Biochemist: The target is a KTSC domain-containing protein from Enterobacterales: MPMYANKSGKSGVQSYENTSDAITIHFKDGWKYVYDATNPGIATVLEMKKLAQAGIGLNSYISRVVKKNFSRRYR

The starting nanobody is: QLQLVESGGGLVQAGGSMRLSCAASGSSISDIIGWHRQAPGKQRELVAAIYDDFTSYDDSVKGRFTISRDNTKNTVYLQMNSLKVEDTAVYYCARGSPRYPGRPDYWGQGTQVTVSS

The two are predicted to dock like this:
């Protein structure tokens, strides 16, 4: 499971897990959020995978664009 | 300056196969590229998208369509197998915008795919 590089040093994202049509984001507070083809949709999931791979901008993108459009969350 | 030109469409019988090409010129394709389709009287829908080695598919085409790209040719492909009459549409290649990847900032002109029974 890849660790998020956190190039800004200020992101609350700890790590992420890519699957075929989804990405699961593990936040430092222990919450996990699943983003998939249903919510928020395949194009947005691919952008999140791009930002996760880059190590910068992911949490900002979630806060500003994706917001609450996840399929599920868990601890 | 980026131009996207689709090709490969045409008439095919149900059960057949077809490969669409999206050739980019004016700049390299390095962002999310998607294939959208619009059937008569319907909204344009994203059916497949690719970024780097990541691919994703709408459920309606999963297992039948494969998106791929060849960076040496600056081209994205959509291999369509087991075609159904329901797949009849104009197919568009589009570049997703960074903020709203489901709302592309550039579209190709489209190529007609007609699947006959």
């Amino acid at each position: 499971m890849p660790m998020y590089a956190n190039k800004s040093g200020k992101s609350g994202v700890q790590s992420y897990e890519n699957t075929s049509d989804a990405i699961t984001i593990h936040f430092k507070d222990g919450w996990k959020y699943v983003y998939d083809a249903t919510n928020p949709g395949i194009a947005t999931v691919l952008e999140m995978k791009k930002l996760a791979q880059a190590g910068i901008g992911l949490n900002s993108y979630i806060s500003r664009v994706v917001k609450k459009n996840f399929s599920r969350r868990y601890r | 300056q980026l131009q996207l030109v689709e090709s490969g469409g045409g008439l095919v019988q149900a059960g057949g196969s077809m490969r669409l090409s999206c050739a980019a010129s004016g700049s390299s394709i390095s962002d999310i590229i998607g294939w959208h389709r619009q059937a008569p009287g319907k909204q344009r829908e994203l059916v497949a998208a690719i970024y780097d080695d990541f691919t994703s598919y709408d459920d309606s085409v999963k297992g039948r369509f494969t998106i791929s790209r060849d960076n040496t040719k600056n081209t994205v492909y959509l291999q369509m197998n087991s075609l159904k009459v329901e797949d009849t549409a104009v197919y568009y290649c589009a570049r997703g915008s960074p903020r709203y990847p489901g709302r592309p900032d550039y579209w190709g002109q489209g190529t007609q795919v007609t699947v006959s029974s």

Every structure and effect we discuss is a prediction, with no binding measurements behind it.

What does F54L/S56D do in the binder's CDR2?

Structural biologist: It makes binding less likely, by the model. Originally F54 rests against target K49, and S56 against target I42. The mutant cannot be placed reliably, so there are no new contacts to show which mutation is responsible. The starting design remains our baseline.

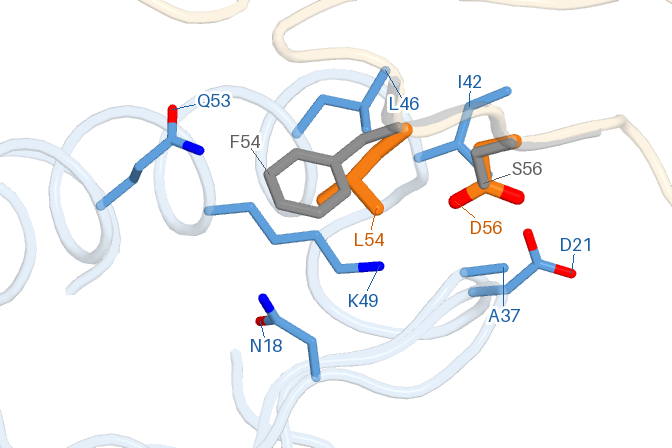
F54L/S56D is overlaid on the earlier pose near target I42 and K49, with old side chains gray, new ones orange and target residues blue. Dashes in these pictures mark polar contacts in a single prediction; the text goes by what most predictions agree on, which may be fewer bonds.

Biochemist: What about Y51L, also in CDR2?

Structural biologist: This mutant is predicted to be more likely to bind, and becomes the baseline. Tyrosine lies against target K50, while leucine also reaches L46 and E47 on that helix, suggesting that a smaller aliphatic side chain fits more snugly. The salt bridge to target K50 passes from binder D31 to D52, and binder F54 also meets that lysine. Binder I32 loses target E47, and the binder's framework L46 loses target A43.

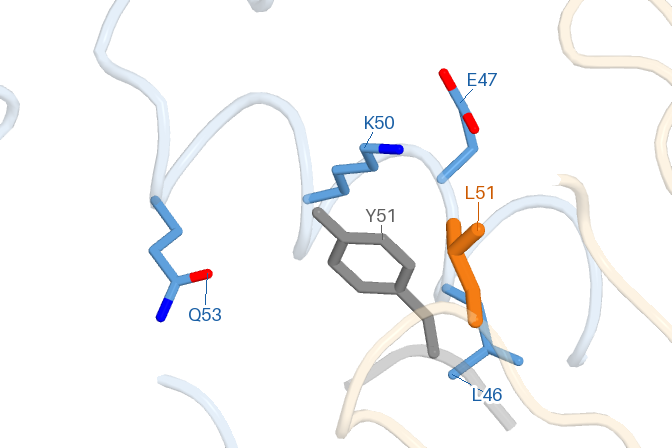
Y51L is shown with target L46, E47, K50 and Q53.

Biochemist: And its isomer, with L51I?

Structural biologist: Binding becomes far less likely in the model. Leucine's fit against target L46, E47 and K50 gives way to an uncertain pose. Isoleucine is similarly hydrophobic but, unlike leucine or tyrosine, branches right beside the backbone, so shape probably matters. We keep L51.

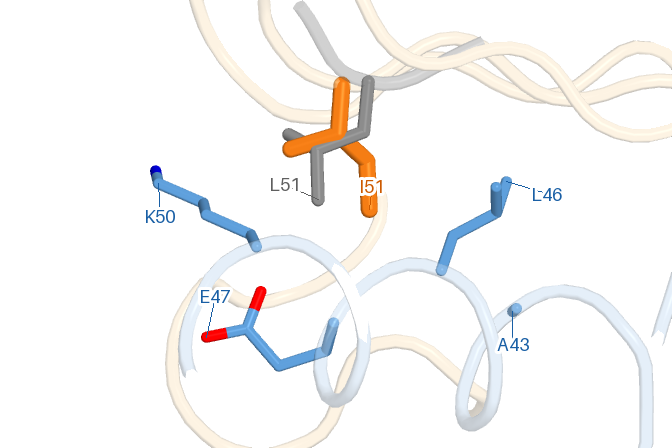
L51I is shown with target A43, L46, E47 and K50.

Biochemist: How does I32N/S56K fare?

Structural biologist: The model finds it much less likely to bind. In the baseline, I32 in CDR1 contacts target A43, while S56 hydrogen-bonds to target D21 and sits against target I42 and L46. The mutant has no dependable placement. An amide and a charge may suit this hydrophobic patch poorly, but their effects cannot be separated.

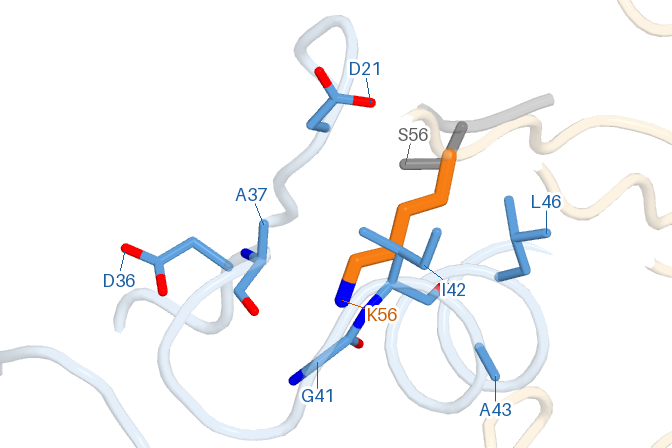
S56K is overlaid on the earlier pose near target D21, I42 and L46.

Biochemist: What does F54L/S56D do now that L51 is present?

Structural biologist: It leaves the binder far less likely to bind, by the model. Baseline F54 lies along target K49, K50 and Q53, and S56 bonds to target D21; the mutant's pose is again unresolved. Repulsion between D56 and target D21 is plausible, although this pair does not isolate it.

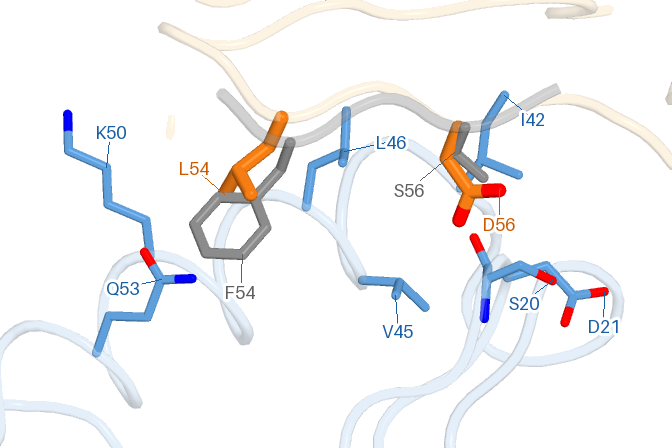
F54L/S56D is shown with target D21, I42, K50 and Q53.

Biochemist: And I50L/F54M, both in CDR2?

Structural biologist: The predicted chance of binding falls sharply. Binder I50 only grazes target L46, whereas F54 covers target K49, K50 and Q53. No trustworthy pose emerges for the mutant, so the contacts cannot say whether the lost ring or the reshaped position 50 matters.

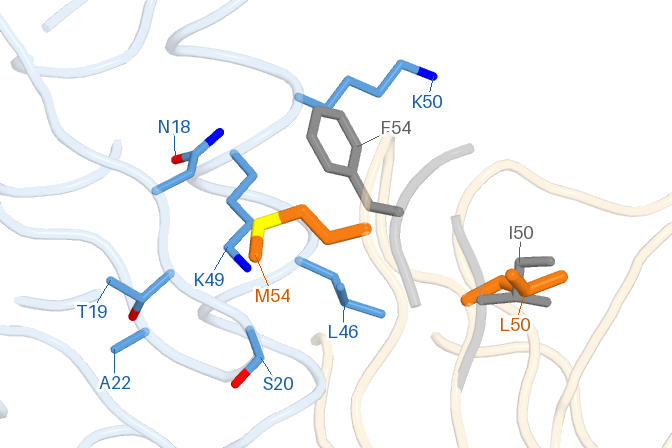
I50L/F54M is overlaid on the earlier pose near target L46, K49 and K50.

Biochemist: What happens with T55N/P98I?

Structural biologist: It is less likely to bind, according to the model. T55 in CDR2 brushes target S20 and L46, and the backbone of P98 in CDR3 hydrogen-bonds to target Y61. The mutant's placement is uncertain. Proline may hold the loop in shape for that bond, but either mutation could be at fault.

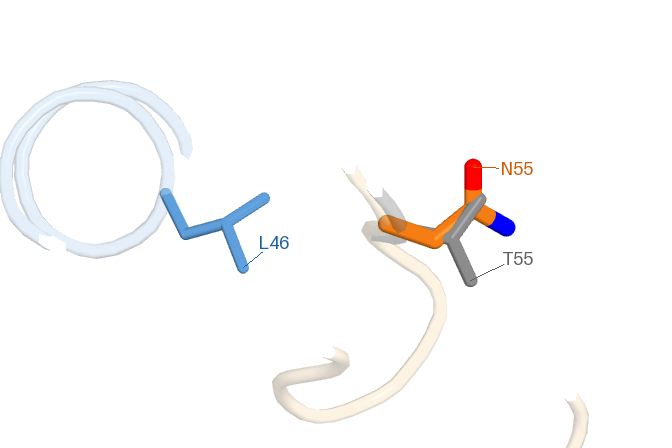
T55N is shown beside target L46.

Biochemist: How about S56M/Y57V in CDR2?

Structural biologist: The model makes this one more likely to bind, and both mutations join Y51L in the baseline. Methionine gives up serine's hydrogen bond but lies against target D21, I42, V45 and L46. A flexible, uncharged chain plausibly suits this largely hydrophobic patch better than aspartate or lysine. V57 just skims target I42, without Y57's backbone bond to target D21.

Elsewhere, binder L46 regains target A43 and binder A49 meets target I42, while binder D52 and F54 lose target K50. The contacts point toward methionine, but the credit belongs to the pair.

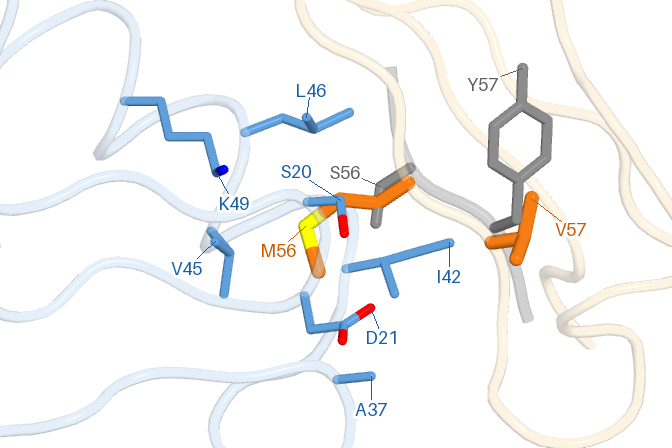
S56M/Y57V is shown with target D21, I42, V45 and L46.

Biochemist: What does R99L/P101I do in CDR3?

Structural biologist: Binding is predicted to be much less likely. R99 sits near the like charge of target R64, but its backbone bonds to target Y61. L99 lacks that bond here and hardly reaches R64. Position 101 moves from target A43 to T44, and binder Y100 loses target V65, suggesting that the loop sits differently.

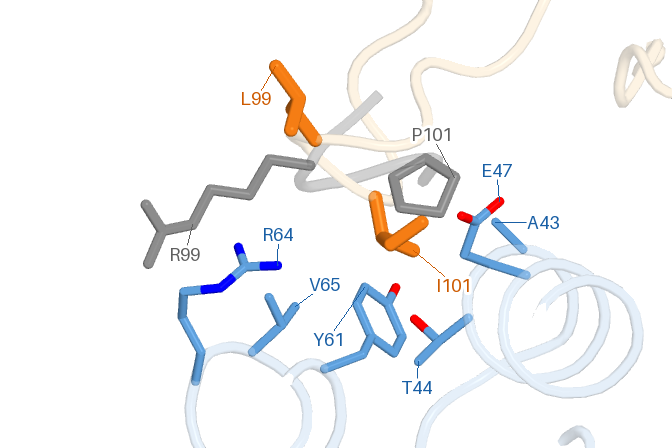
R99L/P101I is shown with target A43, T44, Y61, R64 and V65.

Biochemist: And I32V/P101K?

Structural biologist: By the model, this mutant is less likely to bind. V32 sits closer to target A43 and L46 than I32 does, but K101 trades proline's contact with target A43 for glancing ones with P40, G41 and T44. The pose shifts: binder L51 gains target E47, and binder D52 and F54 regain target K50. However, binder M56 loses target V45 and L46, and binder L46 loses target A43. Those hydrophobic losses may outweigh the gains.

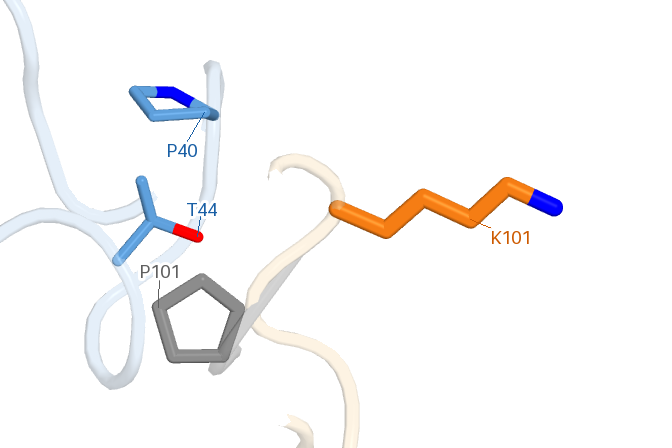
P101K is shown near target P40 and T44, with the old binder overlaid on the new pose.

Biochemist: What about P101I alone?

Structural biologist: That suffices to make binding far less likely in the model. Proline rests on target A43, whereas isoleucine only brushes target T44. Binder L46, A49 and Y100 also lose target A43, I42 and V65, respectively. I infer that proline's compact, rigid ring helps seat the wider interface.

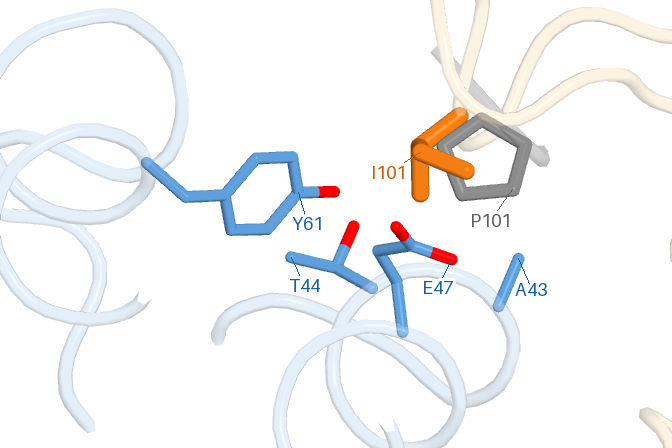
P101I is shown with target A43, T44, E47 and Y61.

Biochemist: How does F54L/R99L compare with the baseline?

Structural biologist: It is about as likely to bind, by the model, and is not carried forward. L54 keeps phenylalanine's contact with target K49 but loses Q53. L99 retains the backbone bond to target Y61 and removes the like charge near target R64, with no evident net benefit. This supports P101I as the main problem in R99L/P101I.

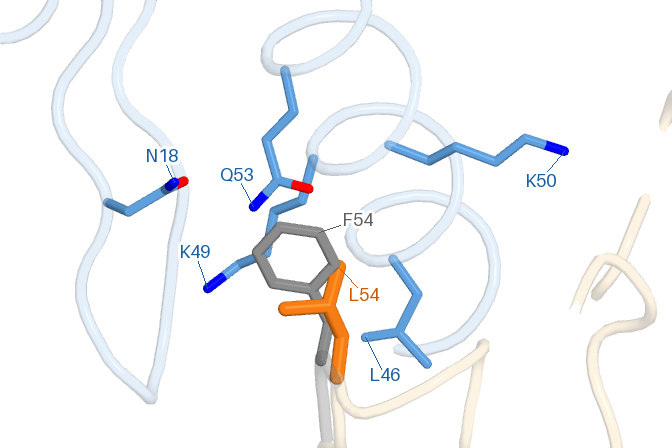
F54L is shown with target K49, K50 and Q53.

Biochemist: And F54L by itself?

Structural biologist: The predicted likelihood of binding is essentially unchanged, so F54 stays. Leucine holds target K49 and exchanges Q53 for K50, while binder K62 gains contact with target D21. The ring seems dispensable, which casts suspicion on S56D in the earlier pairs, though those had different baselines.

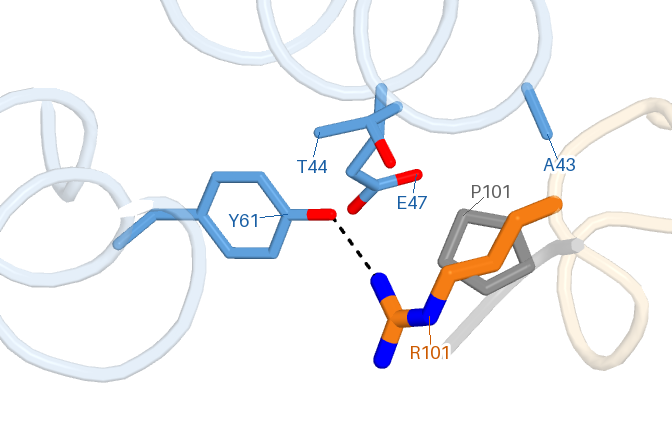
P101R is shown with target A43, T44, E47 and Y61.

Biochemist: Taking A49W/P101R, which comes just before that single F54L mutant and shares its baseline, what happens?

Structural biologist: The model considers it much less likely to bind. Binder A49 and P101 sit against target I42 and A43, respectively, and the mutant finds no reliable pose. Both replacements are far larger, so crowding is plausible at either position. F54L, by contrast, shrinks a side chain and keeps it against target K49.

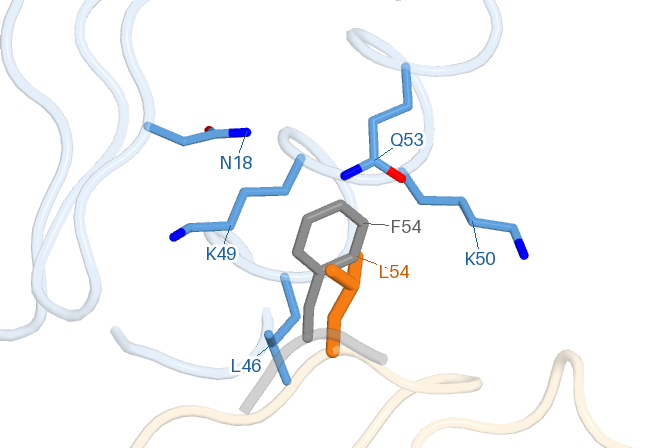
F54L is shown with target L46, K49, K50 and Q53.

Biochemist: What does T55W/G96L do?

Structural biologist: It makes binding more likely, by the model, and both mutations enter the baseline. Like threonine, W55 only grazes target S20 and L46. In CDR3, G96 has no consistent target contact, whereas L96 reaches target A43. Meanwhile binder L46, A49 and Y100 lose target A43, I42 and V65. The same losses accompany P101I, so they cannot alone explain that result. Covering A43 with a nonpolar side chain may help here, but neither mutation is isolated.

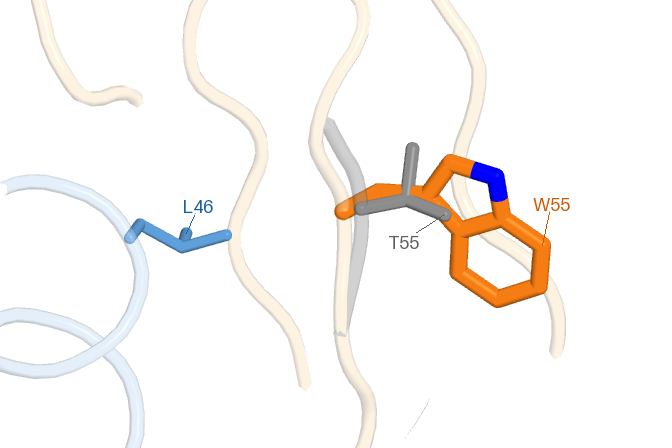
T55W is shown beside target L46.

Biochemist: And S30D/V57Y?

Structural biologist: The model sees little difference in the chance of binding, so the baseline stands. In CDR1, D30 turns serine's faint contact with target K50 into a salt bridge, while Y57, like valine, skims target I42. The bridge may only repay the cost of taking water away from its charges.

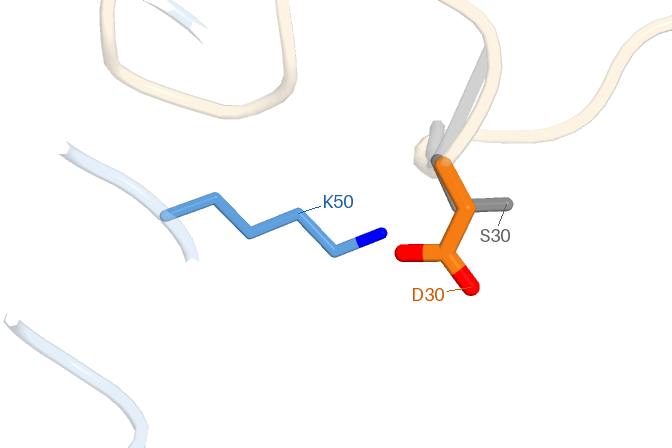
S30D is shown beside target K50.

Biochemist: Which design comes out best overall?

Structural biologist: The one carrying Y51L/T55W/S56M/Y57V/G96L. By the model it is far more likely to bind than the start, with moderate confidence in its interface. Its sequence is: QLQLVESGGGLVQAGGSMRLSCAASGSSISDIIGWHRQAPGKQRELVAAILDDFWMVDDSVKGRFTISRDNTKNTVYLQMNSLKVEDTAVYYCARLSPRYPGRPDYWGQGTQVTVSS

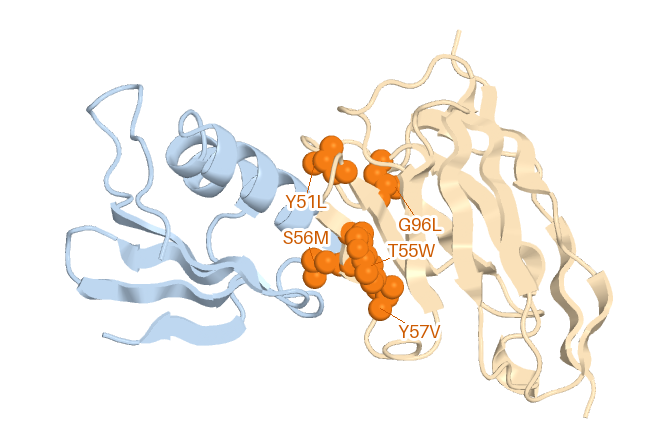
The final complex is shown with the target pale blue, the binder pale orange and side chains that differ from the start as orange spheres.

Biochemist: What does this target want from a binder?

Structural biologist: The predictions favor well-shaped nonpolar side chains along the target helix from I42 to Q53. In CDR2, that means leucine at 51 against target L46 and K50, methionine at 56 across target D21, A37, I42, V45 and L46, and phenylalanine or leucine at 54 against target K49.

In CDR3, they favor L96 on target A43 and keeping both prolines. In the final design, P98 meets target E47 and bonds through its backbone to Y61, while P101 lies against target T44 and V65. From the framework, binder L46 contacts target I42, and binder K62 forms a salt bridge with target D21.

The predictions argue most directly against isoleucine at binder position 51 or 101. From paired mutations, they also caution against a charge at 56 or 101, a polar residue at 32 and bulk at 49. An added salt bridge to target K50 brings no clear predicted gain.